# A nanobody against a DUF4936 domain

The target was a DUF4936 domain-containing protein from Pseudomonadota. Its site comprised an acid-rich helix bearing W65, nearby K77, and strand and loop residues including Y5, I7 and T85 to V88. All structures and outcomes here came from computer prediction, with nothing measured by assay.

Target sequence: MPCSYYIYYRVAPDKVEDCGPKIRELLAAVEKKTGITGRLLRKRGEPLLWMEVYEHVRDEAQFEWEVADIADQLKVKECLEADTTRHVECFETNA

Starting nanobody: QVQLQESGGGLVQAGGSLRLSCAASGTIIRINGLGWYRQAPGKERELVAGIISRGSIYYADSVKGRFTISRDNAKNTVYLQMNSLKPEDTAVYYCAVREPTGRYSVDWDVYWGQGTQVTVSS

Here is the predicted structure of the unmutated complex.
Amino acid sequence: MPCSYYIYYRVAPDKVEDCGPKIRELLAAVEKKTGITGRLLRKRGEPLLWMEVYEHVRDEAQFEWEVADIADQLKVKECLEADTTRHVECFETNA
Amino acid sequence: QVQLQESGGGLVQAGGSLRLSCAASGTIIRINGLGWYRQAPGKERELVAGIISRGSIYYADSVKGRFTISRDNAKNTVYLQMNSLKPEDTAVYYCAVREPTGRYSVDWDVYWGQGTQVTVSS
Repeated sequence: MPCSYYIYYRVAPDKVEDCGPKIRELLAAVEKKTGITGRLLRKRGEPLLWMEVYEHVRDEAQFEWEVADIADQLKVKECLEADTTRHVECFETNA
Repeated sequence: QVQLQESGGGLVQAGGSLRLSCAASGTIIRINGLGWYRQAPGKERELVAGIISRGSIYYADSVKGRFTISRDNAKNTVYLQMNSLKPEDTAVYYCAVREPTGRYSVDWDVYWGQGTQVTVSS
């Protein structure tokens, strides 16, 4: 059963302008390597809380390796709130 | 800190085989993910094979059926058996090991080896 990945985190207030382009580049690179088109969302009322959504991932090993590798290459962690990480939840379709 | 030492690269004729090894040493607590990447001159680094802690294995389409990733937990060593080698497999091969940053984090600390050259002549 394919899994959908929901990756969420808080962006440092002074890094918002730097982070947007980095995440858009991350989405593009992930799509190029895995074929999975991602979306970037921002929580209404909490503009520093962002979410990446990647739906129907069949090859979890490829996805997990690639998304982490690309995020590291792009230094995505540098725009996150200090001492935080990108949280992930994986949901499958409820038949 | 994890330190990685690759070995087993070299020059081989097309159709031949090589077995790459990646020995992890130093202060090792737990290896959670194991992968092999390769990079040819002028090309982007690509994931060739990877294992995640849940046991799922990925192989790039270009190597499926020819390459096999495996591990020896007792020796903290990961292997890449490469059979039926082709000139397009020529690249520097890098071992990558990940250490978890948290149970529900998509990010990880990644340790890279120095790389080992594989050259396949026709």

Numbering is sequential along each chain rather than by an antibody scheme. At the start, the nanobody's framework residues Y37 and L47 lay against target W65, and R45 paired with target D69. CDR2 covered target residues between D59 and E64, while CDR3 ran alongside the target's T85 to V88. Each trial made replacements in the nanobody and was compared with the parent sequence, the best design up to that point.

## CDR2 and the start of the helix

Following I51P and S56Y in trial 1, predicted binding was greatly reduced. These CDR2 positions had only grazed target W65 and A61, respectively. The variant could not be placed reliably, perhaps because proline, which lacks a backbone NH, disturbed the strand.

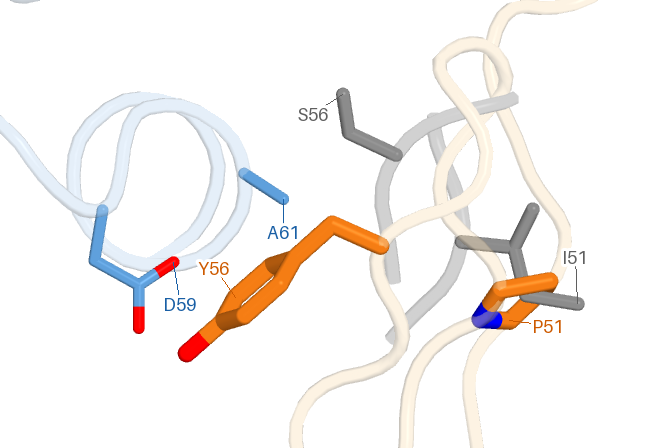
S56Y and I51P near target D59 and A61, with old side chains gray, new ones orange and target residues blue. In every panel, a dashed line is a polar contact in that particular model; the text counts only contacts that most of the models share.

In trial 2, the R54N, A96R and S105T changes seemed to hurt predicted binding. In CDR2, N54 traded salt bridges with target E60 and E64 for a hydrogen bond to E60. In CDR3, T105 lost serine's hydrogen bond to target T85. R96 stayed against target W65 and added a salt bridge to D69, evidently without making up the difference.

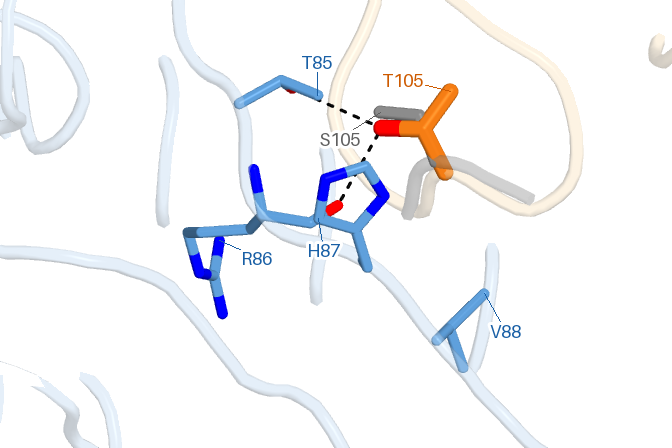
S105T with target T85, R86, H87 and V88.

Modelling G33L, I57P and Y58T in trial 3 suggested far poorer binding. G33 in CDR1 and I57 in CDR2 had been marginal contacts, whereas the ring of Y58 had covered target D59, A61 and Q62. No dependable pose emerged to separate the three effects.

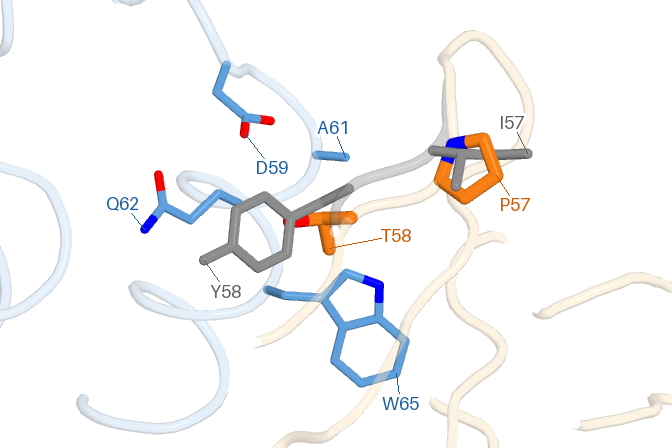
Y58T and I57P with target D59, A61, Q62 and W65.

For predicted binding, S56F with Y58Q in trial 4 was detrimental. The pair added a ring beside target A61 and removed the one already resting there. The binder's placement was uncertain, so lost packing was only a possible cause.

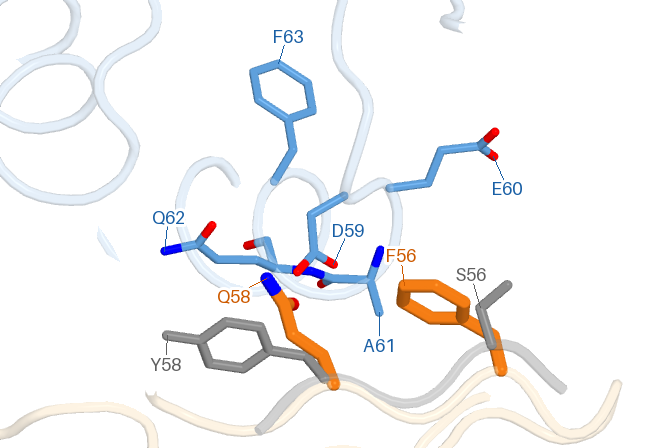
Y58Q and S56F, overlaid on the parent pose, with target D59 to F63.

Following Y58R and V106I in trial 5, computed binding was reduced. V106 in CDR3 had fitted against target I7, R86 and V88, with a backbone hydrogen bond to R86. Isoleucine added bulk there while position 58 lost its ring, but the pose was too uncertain to implicate either.

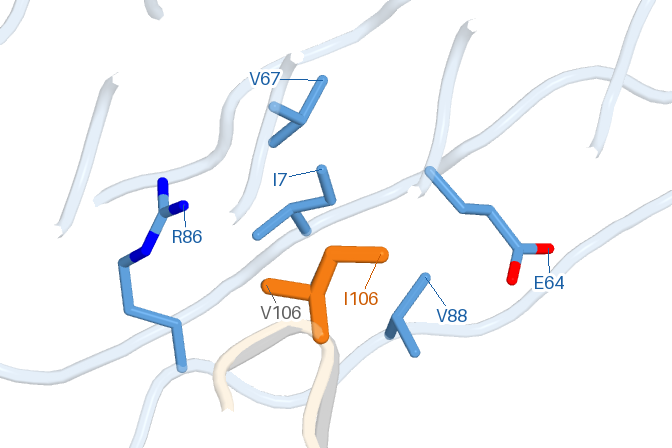
V106I with target I7, E64, V67, R86 and V88.

## The surface around W65

In trial 6, G33E, G35A and S56R seemed to hurt badly in the model. Both CDR1 glycines had brushed target W65, and S56 had brushed A61. No reliable complex formed. Added side chains may have crowded the tryptophan, and glutamate brought negative charge toward an acidic helix.

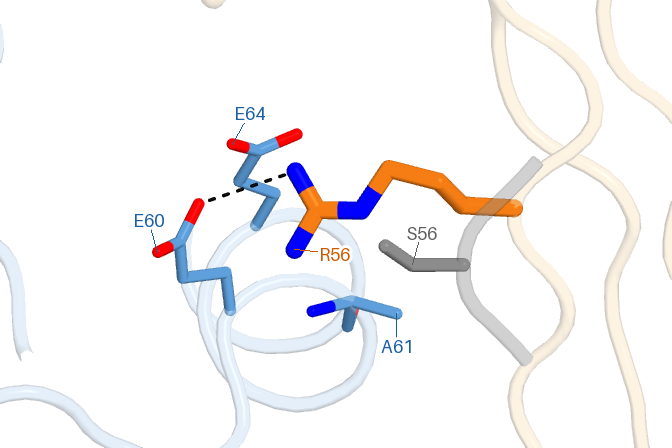
S56R with target E60, A61 and E64.

Modelling R98L and V110I in trial 7 suggested much better binding. In CDR3, R98 had scarcely reached target E64 and W65, and V110 had made no stable contact. Now L98 packed against W65, and I110 against W65, D69 and D72. Both aliphatic side chains plausibly helped bury the indole ring. The binder's N32 and Y37 also gained hydrogen bonds to the helix, while Y104 and S105 lost theirs to target V88 and T85. This variant became the parent sequence.

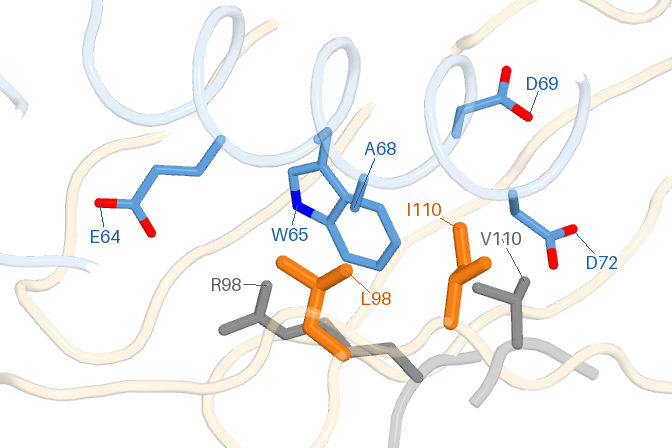
R98L and V110I with target E64, W65, A68, D69 and D72.

For predicted binding, I52V, L98N and S105P in trial 8 were detrimental. The shorter V52 in CDR2 kept target A61 and E64 but lost E60. N98 still met W65, though a polar amide probably covered the ring less well. P105, where serine had hardly made contact, gained a backbone hydrogen bond to target H87 and touched E89.

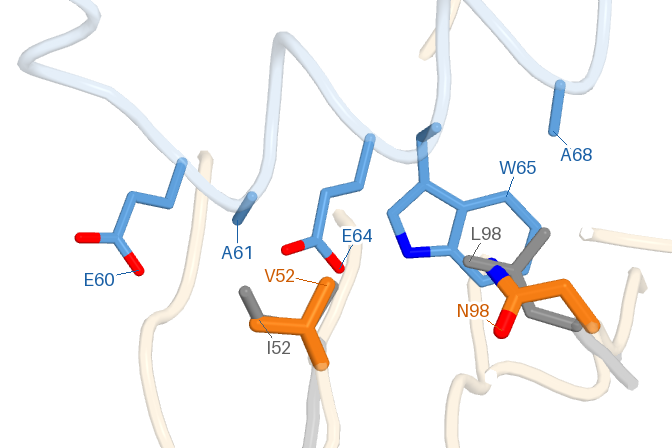
I52V and L98N with target E60, A61, E64, W65 and A68.

Following G50V, I52W and L98S in trial 9, predicted binding fell sharply. G50 in CDR2 had lain close to target A61 and W65, with I52 packed on the same helix. Enlarging both while shortening L98 may have spoiled the fit, although no trustworthy pose was available to show it.

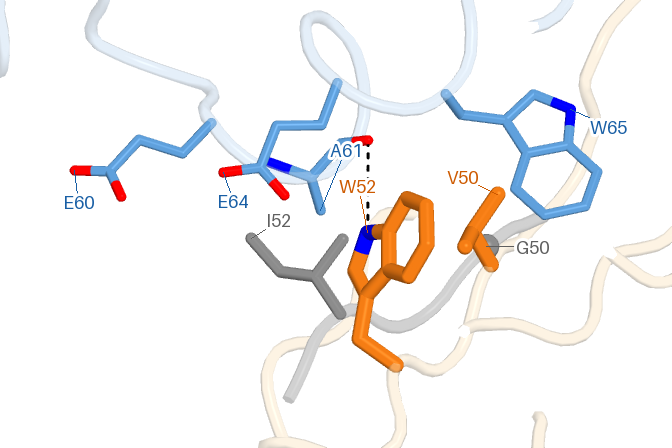
I52W and G50V with target E60, A61, E64 and W65.

## CDR3 along the strand and near K77

In trial 10, L98V and Y104R seemed to hurt predicted binding severely. Unlike the tyrosine, R104 engaged the target, through a salt bridge to E89 and a backbone hydrogen bond to V88. V98 still touched W65, but the binder's N32 and Y37 lost their hydrogen bonds to the helix, and L47 left target E66. The helix contacts appeared to matter more than those gained at the edge.

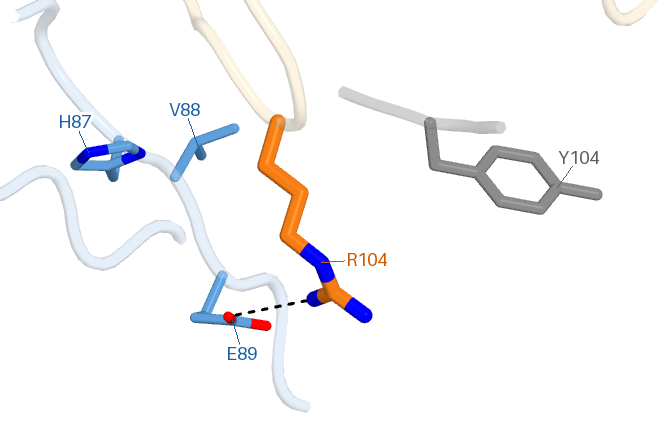
Y104R with target H87, V88 and E89, the parent overlaid on the variant's pose.

Modelling N32D and V106T in trial 11 suggested better binding. D32 in CDR1 lost asparagine's hydrogen bond to target E64. T106 kept valine's packing against target V88 and added a hydrogen bond to its backbone, a suitable role for a similarly shaped residue with a hydroxyl. The binder's T101 and W108 also gained hydrogen bonds to target K77. Neither replacement was tested alone, and both entered the parent sequence.

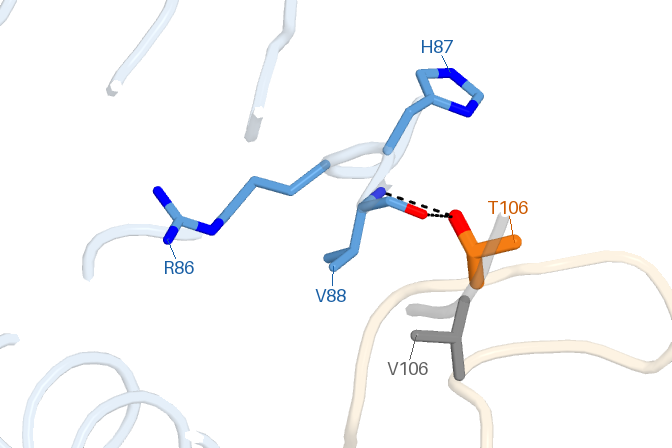
V106T with target R86, H87 and V88.

For predicted binding, L34M, E99L and D109N in trial 12 were beneficial. Position 34 in CDR1 still only skimmed target W65, and position 99 in CDR3 still had no steady partner. N109 exchanged a salt bridge with target K77 for a hydrogen bond. The binder's W108 regained target Y5, while the bonds from T101 and W108 to K77 disappeared. These contacts did not clearly explain the gain, though removing two negative charges may have suited the acidic site. All three were carried forward.

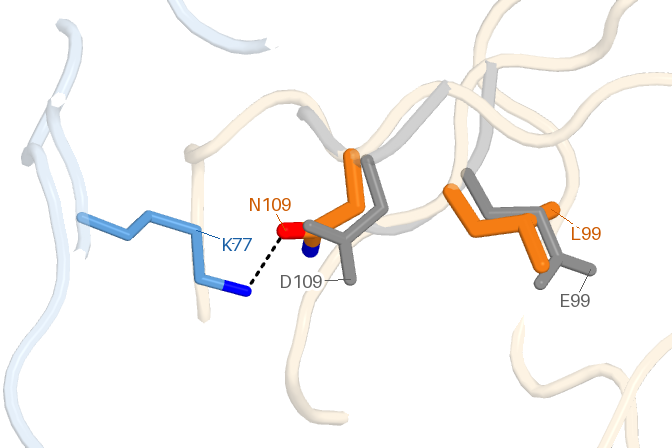
D109N and E99L with target K77.

## The helix face and its flanks

Following G35Y and L98M in trial 13, computed binding was greatly reduced. Y35 packed on target W65, where glycine had barely reached, but M98 lost that ring and only brushed E64 and A68. The binder's Y37 also lost its hydrogen bond to the W65 backbone. The tyrosine may have displaced its neighbours.

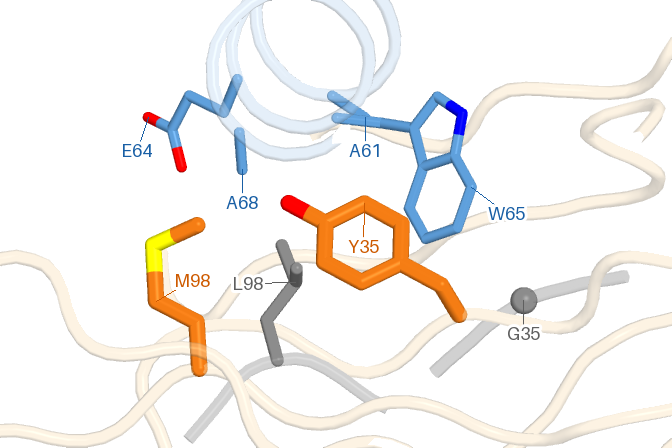
L98M and G35Y with target A61, E64, W65 and A68.

In trial 14, I52V, Y58S and I110W seemed to hurt greatly in the model. V52 again lost target E60, and S58 met A61 and Q62 with a much smaller side chain. W110 kept isoleucine's partners and added target A68, but framework residues L47 and W112 lost target E66 and D69. A bigger residue thus did not guarantee a better overall fit.

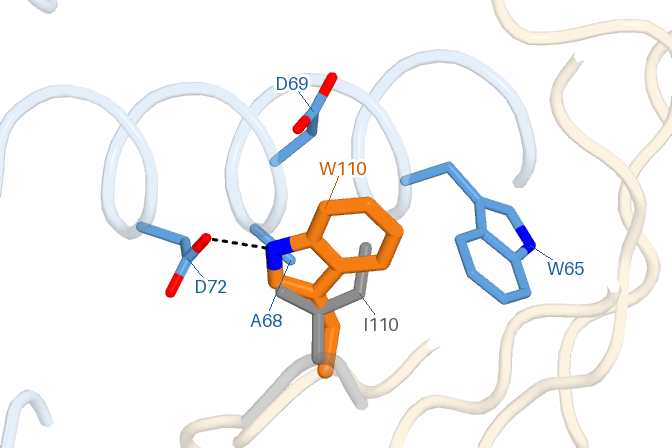
I110W with target W65, A68, D69 and D72.

Modelling I51L and I110N in trial 15 suggested far poorer binding. L51 preserved a backbone hydrogen bond to target W65, whereas N110 lost the packing against W65, D69 and D72. Hydrogen bonds from the binder's Y37, S56 and T106 also vanished. Losing the hydrophobic side chain at 110 was the likelier cause, though it was not isolated.

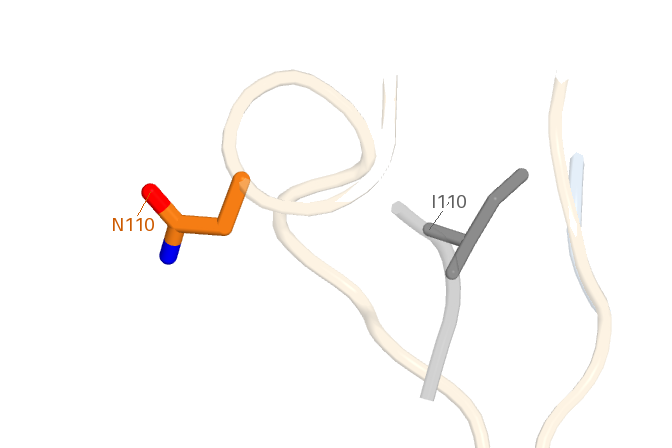
I110N, the parent overlaid on the variant's pose, with no target residue near enough to draw.

For predicted binding, G33K and R54G in trial 16 were detrimental. The binder's new K33 formed a salt bridge with target E64, but G54 gave up arginine's bridges to E60 and E64 and its hydrogen bond to Y5. Moving the positive charge into CDR1 did not appear to compensate.

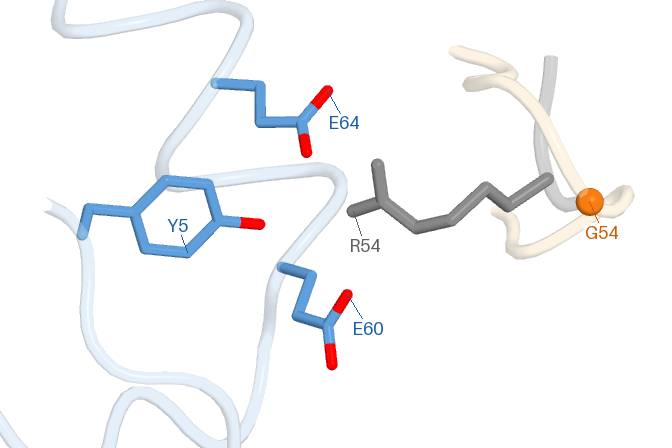
R54G with target Y5, E60 and E64.

Following R54Y and W108V in trial 17, predicted binding was about unaltered. Y54 made no lasting contact. V108 lost tryptophan's packing against target Y5, E64, V67, A68 and V88, but its backbone bonded to K77. The binder's D107 also paired with K77, and T101 bonded to target T85. These gains may have offset the losses, so neither R54 nor W108 appeared indispensable. The parent sequence was retained.

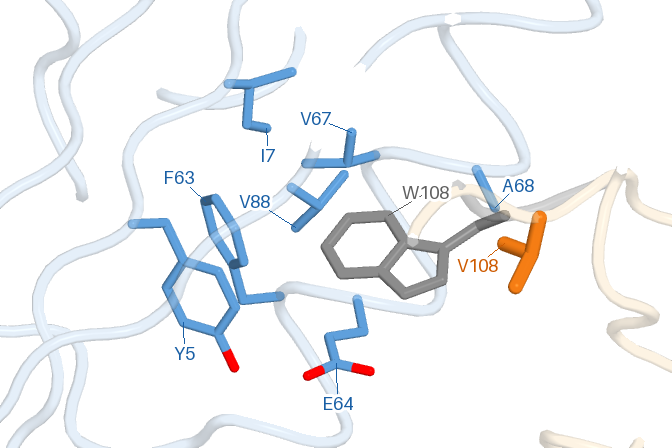
W108V with target Y5, I7, F63, E64, V67, A68 and V88.

In trial 18, G35R and N109F seemed to hurt predicted binding severely. Arginine added bulk beside target W65, and phenylalanine could not supply asparagine's hydrogen bond to target K77. With no reliable placement, either could have been responsible.

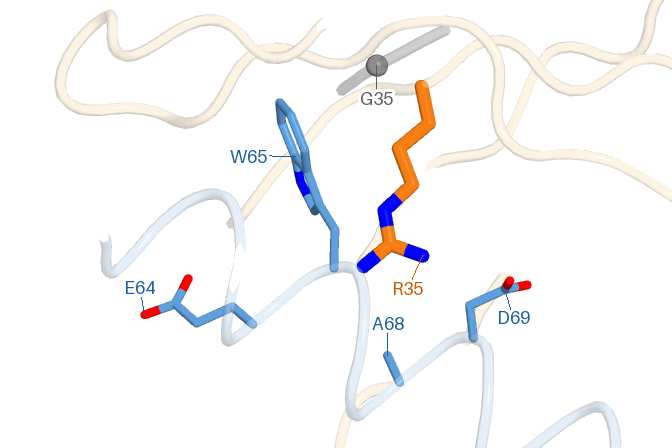
G35R with target E64, W65, A68 and D69.

Modelling G35D, I52F and L98F in trial 19 suggested far poorer binding. All three positions had faced the helix, but the nanobody now docked differently. D35 paired with target R42, F52 lay against R42, R44, G45 and P47, and F98 met R42 and W50. The larger side chains may no longer have fitted the original site.

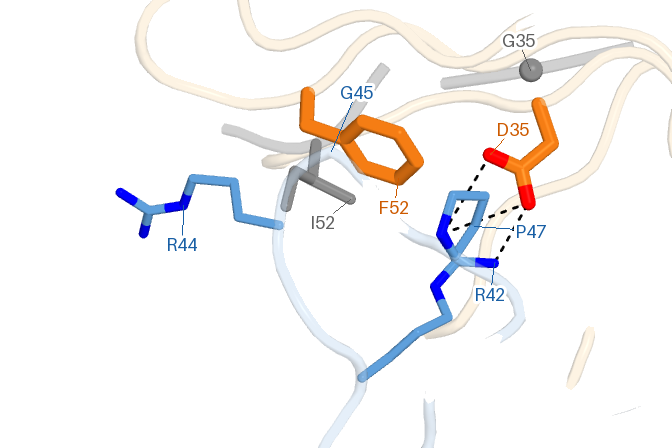
I52F and G35D with target R42, R44, G45 and P47, the parent overlaid on the variant's pose.

## The complete interface

The best design came from trial 12 and carried N32D, L34M, R98L, E99L, V106T, D109N and V110I. Its interface was modelled with confidence, and its predicted binding was far better than at the start.

Final nanobody: QVQLQESGGGLVQAGGSLRLSCAASGTIIRIDGMGWYRQAPGKERELVAGIISRGSIYYADSVKGRFTISRDNAKNTVYLQMNSLKPEDTAVYYCAVLLPTGRYSTDWNIYWGQGTQVTVSS

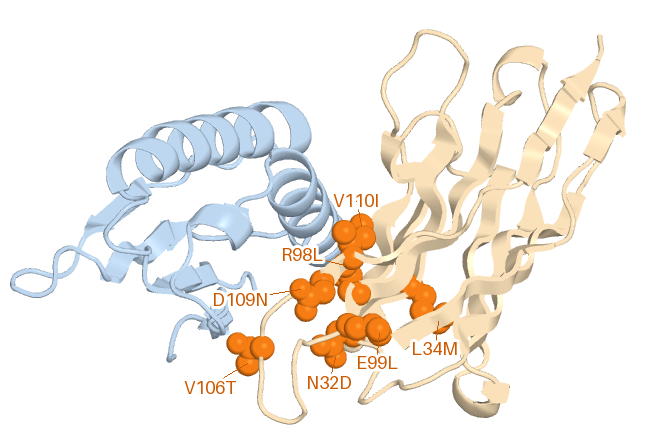
The final complex, with the target pale blue, the binder pale orange and the replaced side chains as orange spheres.

The predictions favored a close hydrophobic fit around target W65, with medium-sized aliphatic residues at binder positions 98 and 110, supported by Y37, L47 and A96. Along the rest of the helix, the favored design used I52 and the Y58 ring for packing, and R45 and R54 to meet acidic residues, although R54 could be exchanged alongside W108V. At the flanks, it used a small hydroxyl-bearing residue at 106 against target V88 and a neutral amide at 109 toward K77.

The predictions disfavored variants that added side chains at the binder's glycines 33, 35 and 50, put proline in CDR2, resized I52 or L98, removed the Y58 ring, or made position 110 polar or very bulky. Because replacements always came in groups, these were trends rather than single-residue rules. New salt bridges generally did not pay when the fit against the helix suffered.